Fitting an antibody to a helical patch on a phage protein

A phenylalanine sits beside a proline on one of this target's helices, forming a greasy spot in a site otherwise rich in polar and charged side chains. The target is the anaerobic ribonucleoside-triphosphate reductase-activating protein from Straboviridae, and the binder is an antibody Fv. Every structure and binding effect described here is inferred by computation, and none has been observed in an experiment.

Target sequence: MNFDRIYNMDVVNGKGIRVVLFVTGCNHKCDGCYNKSTWNPRNGKPYTEETENELIRLLSNPHVDGLTLTGGDPFYRTNHPVLLKLLQRVRNELPGKNVWVWTGYTLEALQSDTERCKLLPFIDVLIDGKYEKIYRLRNRFAVRTISD

Starting design: VH: DVQLQESGPSLVKPSQTLSLTCSVTGDSSRYMAYSWIRKFPGNRLEYMGYVDVGGNTDYNPSLKSRISITRDTSKNQYYLDLNSVTTEDTATYYCANSALDYWGQGTLVTVSA VL: DIVLTQSPATLSVTPGNSVSLSCRASQSISIFLHWYQQKSHESPRLLIKYATELQSGIPSRFSGSGSGTDFTLSINSVETEDFGMYFCQQNQQLPRTFGGGTKLEIK

The predicted pose of the binder on its target:
Amino acid sequence: MNFDRIYNMDVVNGKGIRVVLFVTGCNHKCDGCYNKSTWNPRNGKPYTEETENELIRLLSNPHVDGLTLTGGDPFYRTNHPVLLKLLQRVRNELPGKNVWVWTGYTLEALQSDTERCKLLPFIDVLIDGKYEKIYRLRNRFAVRTISD
Amino acid sequence: DVQLQESGPSLVKPSQTLSLTCSVTGDSSRYMAYSWIRKFPGNRLEYMGYVDVGGNTDYNPSLKSRISITRDTSKNQYYLDLNSVTTEDTATYYCANSALDYWGQGTLVTVSA
Amino acid sequence: DIVLTQSPATLSVTPGNSVSLSCRASQSISIFLHWYQQKSHESPRLLIKYATELQSGIPSRFSGSGSGTDFTLSINSVETEDFGMYFCQQNQQLPRTFGGGTKLEIK
């Protein structure tokens, strides 16, 4: 998997303060897409273990609310297997952080895909279909705040 | 691989503070949060809480104001303090990474007069 | 808190036979159930994560199934080293909780 960039302390790509990963690779080629430079999966930088360690460290900031996955498409064939491992690690090491994902896939298409559906339990908010639908996938009672 | 080892007193008197240390060695750069778990006589496991690399904590509400989990990043050590102990706090105490796939060997702590 | 109820409390089996251990959650935990083995004088050992995913290094005779509230750990052809305690653990919400355990013992 390759990625274009990581934003720290972002406020525009989801609710609250975010760490945002912009992956590369997309088949959807939407009109008016802001991320056309990310359509080619060979663009950007290699995603490595050190990249993932940096993401987890950035996410551990108590002011950061969660992770946003966007760019090309997180569900593109080179992306979703790697992102599944990232999401497992976020759940295990940072259980208080939420996950937002932008995709060109519809929820129905993802639910019927035997591999891509594996990511859905880890996602709190999915934004699909050319930004037309917002799905809240995870029950919010499952997460406690650190302010106790 | 990462290795965890608990250390501290094996005997604590009622009303005192139980203090334990988790020492982490090996390739620990990937593991950014650590937890404390205890096993009571009779094989009941209780998750106590965690601390992460950012200093965030979450504690089991059953332990509420009695528990503190802290870290020293320079020593790669994680600490459990449990205040105002009673004989019901007698247990084997484990530290683990937050994914709970690497565990220390456990240390038996007896609370007795 | 999410309560995990394991049954049976004790399961006696002759080596070579297959067994199933049950874990039931008080509310839906999706796929966020994990299975542990603890032998005498040892630390807990992760067997199955996310209800069905076999942990690296665990023999393939172990398998997990279920989602939501009802989960099963299956051991196909029990071996003598499999005797000990088995715990389920949920990671759907904080605080994380464990089941009461099932003791697997020789018949």

Residues are numbered sequentially along each chain, with no antibody numbering scheme. H: and L: mark the binder's heavy and light chains, and unprefixed residues belong to the target. At the start, the light chain covers Phe122, Pro121 and Arg91, the heavy chain reaches Asn53, Ile56 and Glu93, and both meet Asn92. Each variant is made from the running best and compared with it.

What happens when H:Gly54→Ser in CDR-H2 is paired with L:Ile31→Tyr in CDR-L1? Predicted affinity is much lower. Originally the glycine grazes Ser60 and the isoleucine rests against Pro121, but the variant has no reliable docked arrangement. Both mutations add bulk and could cause crowding, though their effects cannot be separated.

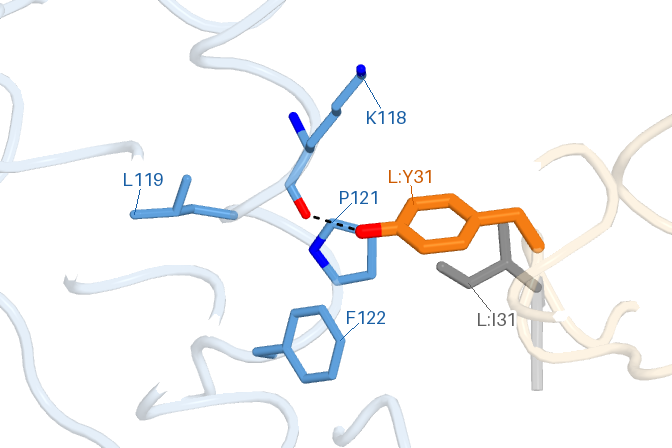
L:Ile31→Tyr near Lys118, Leu119, Pro121 and Phe122, with the old side chain in gray, the new one in orange and target residues in blue. The close-ups each come from a single predicted structure, whose polar contacts are dashed; the text goes by what most predictions agree on, which may be fewer bonds.

How does L:Phe32→Leu, also in CDR-L1, fare? It is predicted to be severely damaging. The phenylalanine lies against Arg91, Pro121 and Phe122, whereas with leucine the complex cannot be placed with confidence. Leucine is still hydrophobic, so the trouble may be the loss of a broad, flat ring, a shape well suited to proline, arginine and other aromatics.

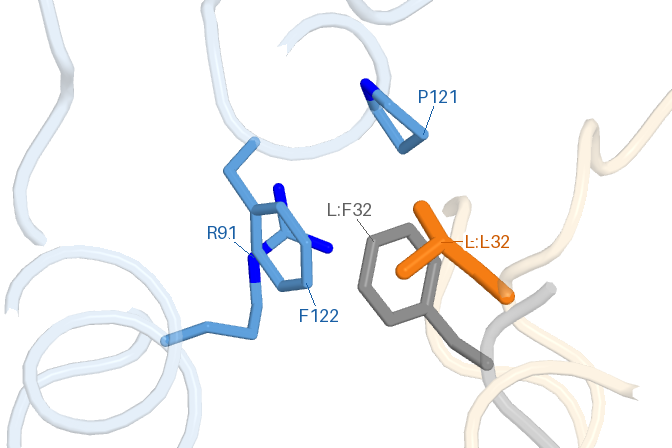
L:Phe32→Leu alongside Arg91, Pro121 and Phe122.

What about L:Tyr50→Thr in CDR-L2? The variant ranks far lower. The tyrosine both presses against Gln88 and Phe122 and hydrogen bonds to Asn92, and no dependable binding geometry emerges without it. Threonine keeps a hydroxyl but is probably too short to do either job.

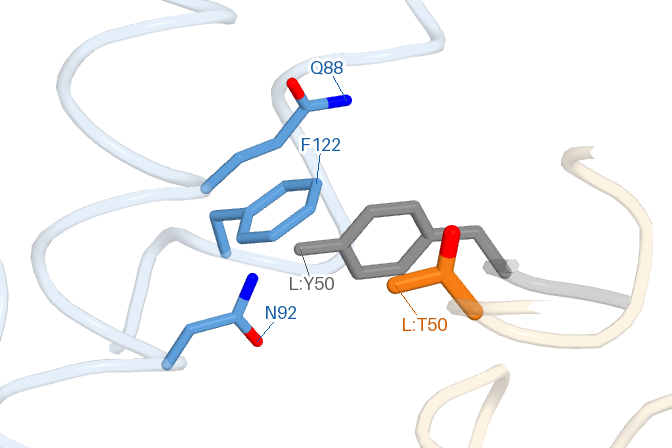
L:Tyr50→Thr with Gln88, Asn92 and Phe122.

What is the effect of L:Phe32→Met? The predicted effect is strongly negative. The ring's packing against Arg91, Pro121 and Phe122 gives way to a complex whose arrangement is uncertain. Methionine is long and adaptable, yet it apparently cannot stand in for a rigid aromatic face.

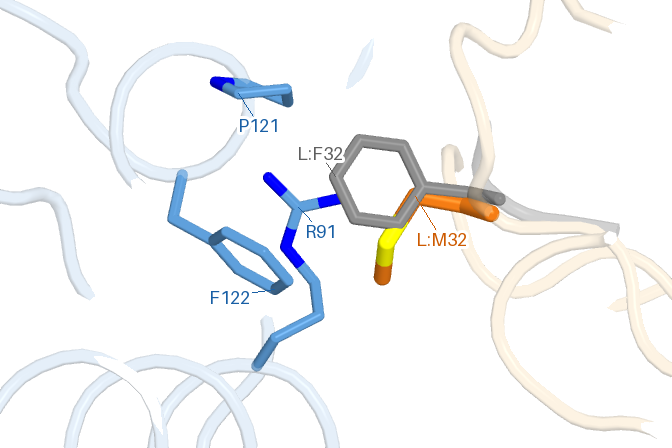
L:Phe32→Met, overlaid on the earlier design's pose, beside Arg91, Pro121 and Phe122.

And L:Phe32→Asp together with L:Leu94→Asp in CDR-L3? The modelled interface deteriorates sharply, with no trustworthy placement of the antibody. Aspartate could in principle pair with Arg91, but here it replaces the ring covering Pro121 and Phe122, while the other aspartate replaces a leucine that brushes Pro95. Charges are costly to bury against such nonpolar surfaces, although losing the ring might be explanation enough.

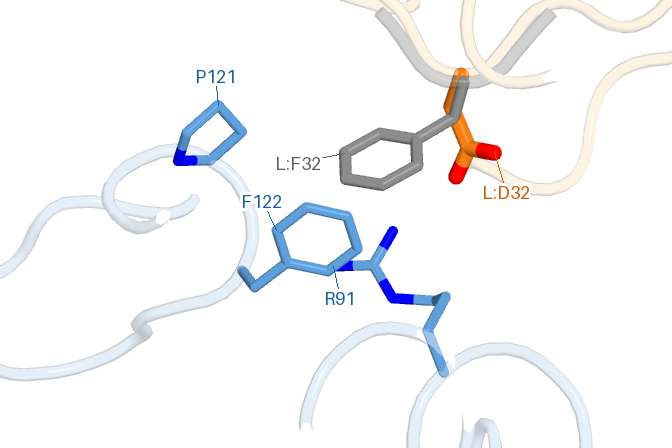
L:Phe32→Asp, superimposed on the earlier design's pose, with Arg91, Pro121 and Phe122.

What does H:Ala33→Gly do in CDR-H1? Predicted affinity is higher, and this variant becomes the running best. The alanine leans on Glu93, whereas the glycine hydrogen bonds to it through the backbone. Removing the methyl group plausibly lets the glutamate approach the main chain.

The antibody also shifts. H:Tyr31 now packs against Asn53 and makes a backbone hydrogen bond to Arg89, and H:Ser98 settles against Glu93. In exchange, H:Arg30 gives up its salt bridge to Glu49 and its backbone bond to Arg89, and H:Met32 leaves Asn53. The predicted gain may reflect this whole rearrangement.

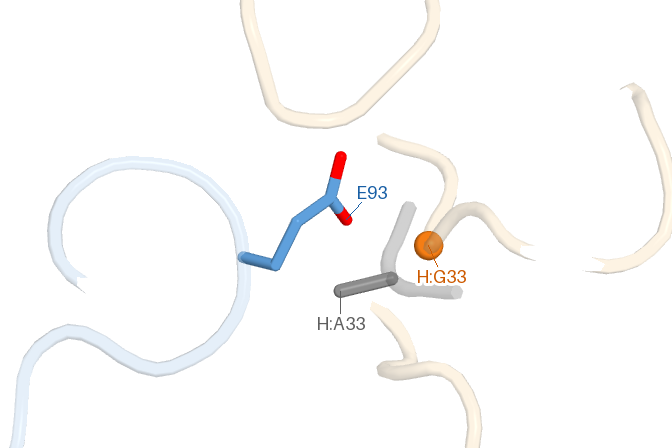
H:Ala33→Gly next to Glu93.

With the glycine in place, how do H:Asp58→Tyr in CDR-H2 and L:Arg96→Tyr in CDR-L3 perform? The pair is predicted to be advantageous, and both mutations join the running best. H:58 has no persistent target contact before or after. At L:96, the arginine's hydrogen bond to the Asn92 backbone is traded for light contact with Arg91 and Pro95, and L:Asn91 loses its hydrogen bond to Asn92. These contacts do not explain the result. Removing a positive charge near Arg91 might help, but neither mutation is tested alone.

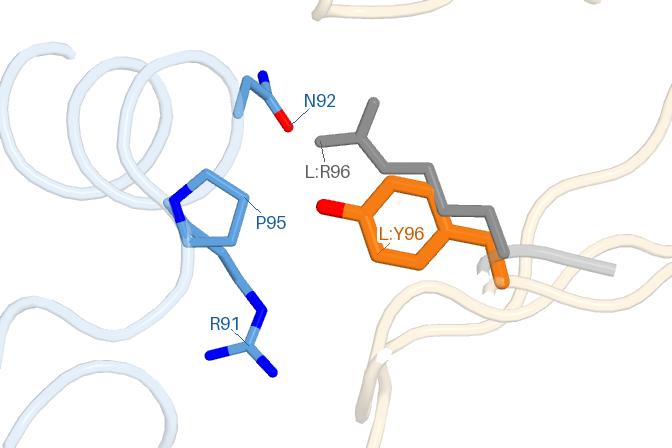
L:Arg96→Tyr among Arg91, Asn92 and Pro95.

What comes of combining L:Phe32→Ser with L:Asn91→Gln in CDR-L3? This variant ranks much lower. The serine hydrogen bonds to Arg91 but gives up the ring's packing, including that on Pro121 and Phe122. The glutamine exchanges a backbone bond to Arg91 for packing against it and a hydrogen bond to Asn92. The new polar contacts apparently cannot make up for the lost nonpolar surface, although the glutamine may carry a cost of its own.

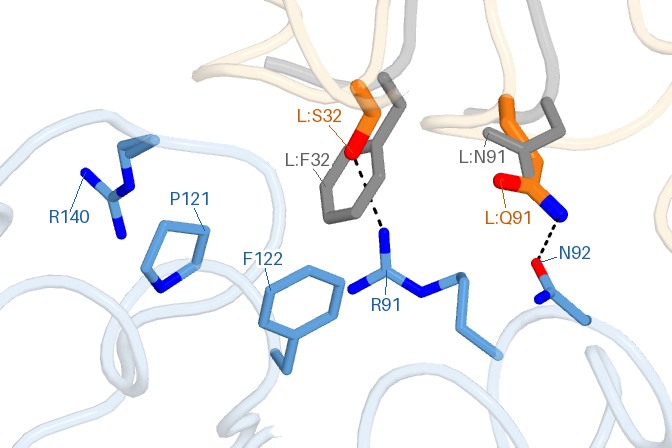
L:Phe32→Ser and L:Asn91→Gln with Arg91, Asn92, Pro121, Phe122 and Arg140.

Does L:Ser30→Asn in CDR-L1 change anything? It is predicted to be tolerated, ranking about level with the running best, which stays as it is. Serine and asparagine both just skim Pro121, suggesting that this position lies at the rim, where a small polar swap matters little.

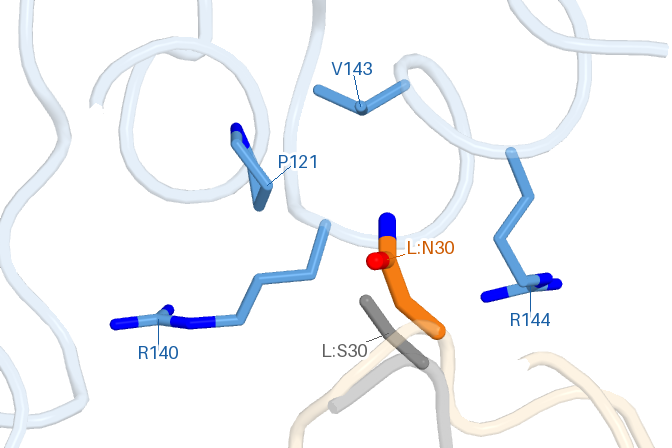
L:Ser30→Asn near Pro121, Arg140, Val143 and Arg144.

How about L:Gln92→Arg in CDR-L3? Predicted affinity is essentially unchanged, and the mutation is not kept. The glutamine makes a backbone hydrogen bond to Arg91. The arginine forms a salt bridge with Asp148 but also brings its positive charge close to Arg91, so attraction and repulsion may roughly cancel.

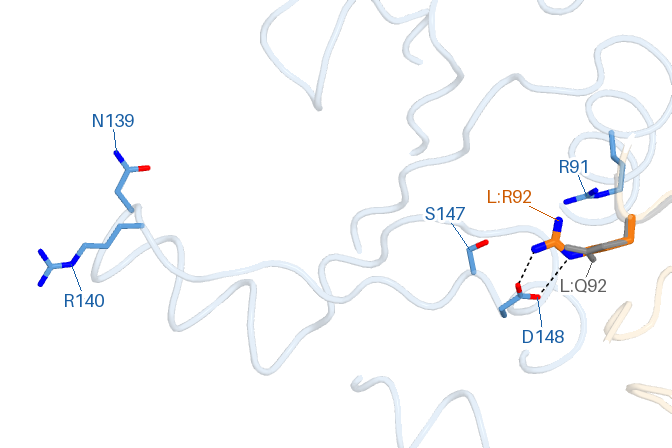
L:Gln92→Arg with Arg91, Asn139, Arg140, Ser147 and Asp148.

Where does L:Phe32→Val land? It ranks lower than the running best. Valine only grazes Arg91 and Pro121 and does not reach Phe122, again suggesting that this patch needs the ring's coverage. Elsewhere, L:Ile31 loses Phe122, L:Glu53 loses its hydrogen bond to Gln88, and H:Tyr31 loses its backbone bond to Arg89. The heavy chain gains packing of H:Met32 on Glu93 and H:Asn56 on Pro62, plus a hydrogen bond from H:Tyr50 to the Gly96 backbone, but these do not appear to compensate.

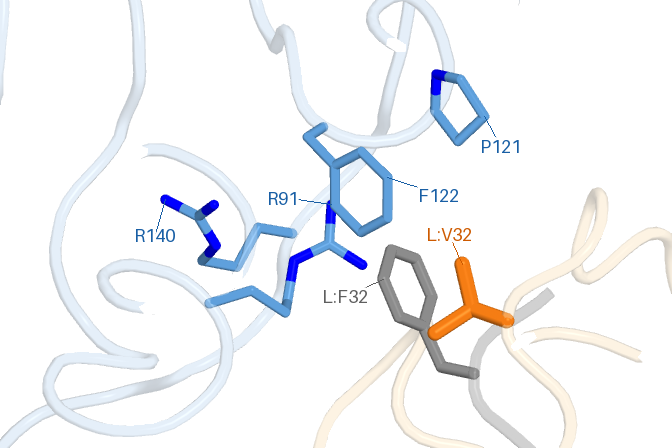
L:Phe32→Val beside Arg91, Pro121, Phe122 and Arg140.

What follows from L:Ile31→Glu with L:Asn91→Asp? The predicted effect is negative, and large. The isoleucine nestles against Pro121 and Phe122, while the glutamate makes only glancing contact with Pro121. The aspartate preserves the backbone bond to Arg91 but gains no salt bridge. Putting a charge on the greasy spot is a likely problem, though either acid could contribute.

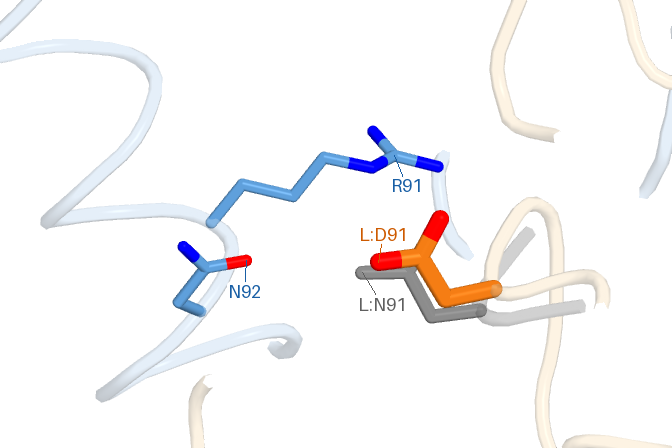
L:Asn91→Asp with Arg91 and Asn92.

How does the design respond to H:Ala99→Lys in CDR-H3 plus L:Tyr96→Thr? The modelled interface deteriorates badly. Lysine packs against Asn92 as alanine does, the threonine loses the tyrosine's slight contact with Arg91 and Pro95, and H:Ser98 gains a hydrogen bond to Glu93. These modest changes hardly account for so large a drop. A long, charged side chain in a tight spot or a gap left by the tyrosine could be responsible.

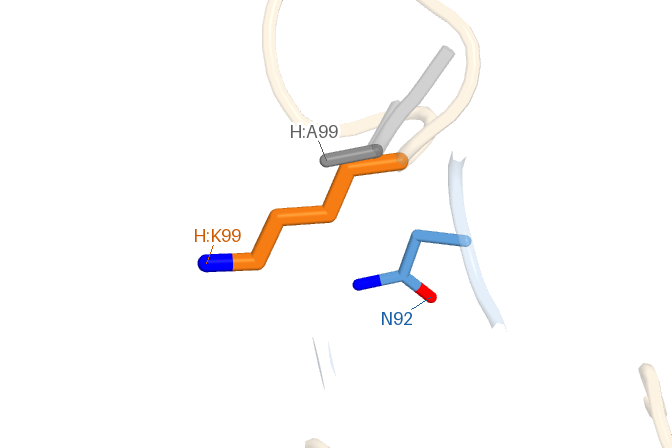
H:Ala99→Lys next to Asn92.

What do H:Tyr31→His in CDR-H1 and L:Gln92→Tyr do together? The predicted effect is about neutral, so the running best stands. Histidine retains the packing on Asn53 and the backbone bond to Arg89, and the new tyrosine retains the backbone bond to Arg91. Main-chain bonds can survive a change of side chain, which may explain the tolerance. Hydrogen bonds from H:Ser28 to Glu49 and from L:Asn91 to Asn92 appear, as does a salt bridge between L:Glu53 and Lys85, with no clear predicted benefit.

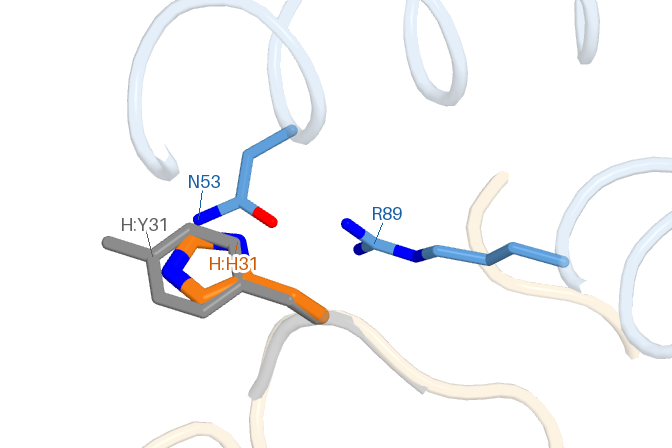
H:Tyr31→His with Asn53 and Arg89.

The best design overall carries H:Ala33→Gly, H:Asp58→Tyr and L:Arg96→Tyr. It ranks far higher than the starting design, and its interface is predicted with confidence.

Final design: VH: DVQLQESGPSLVKPSQTLSLTCSVTGDSSRYMGYSWIRKFPGNRLEYMGYVDVGGNTYYNPSLKSRISITRDTSKNQYYLDLNSVTTEDTATYYCANSALDYWGQGTLVTVSA VL: DIVLTQSPATLSVTPGNSVSLSCRASQSISIFLHWYQQKSHESPRLLIKYATELQSGIPSRFSGSGSGTDFTLSINSVETEDFGMYFCQQNQQLPYTFGGGTKLEIK

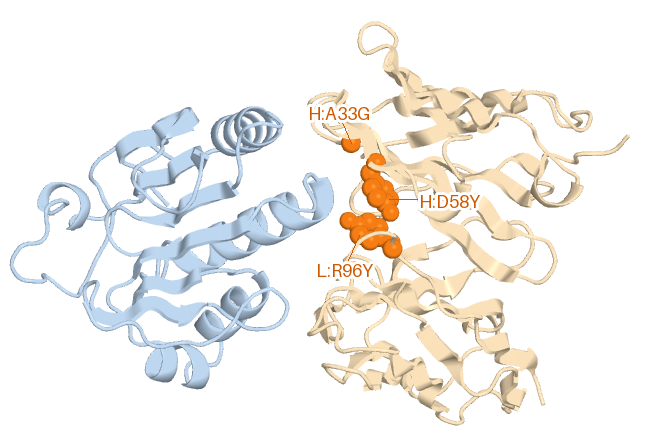
The whole final complex, with the target in pale blue, the binder in pale orange and side chains that differ from the start as orange spheres.

So what does this target want? The predictions favor aromatic cover around Phe122: phenylalanine at L:32, spanning Arg91, Pro121 and Phe122, and tyrosine at L:50, which also hydrogen bonds to Asn92. Isoleucine at L:31 completes that nonpolar patch. On the heavy chain they favor glycine at H:33, offering its backbone to Glu93. Tyrosines at H:58 and L:96 are favored as a pair, and alanine at H:99 is the safer choice beside Asn92, though the evidence there also comes from a double mutation.

There appears to be more freedom at L:30, which only skims the target, and at H:31 and L:92, which hydrogen bond through their backbones. The predictions argue against aliphatic or polar replacements for L:Phe32, a short side chain at L:50, and probably acids against Pro121 and Phe122. Above all, they discourage giving up that aromatic packing in exchange for extra hydrogen bonds.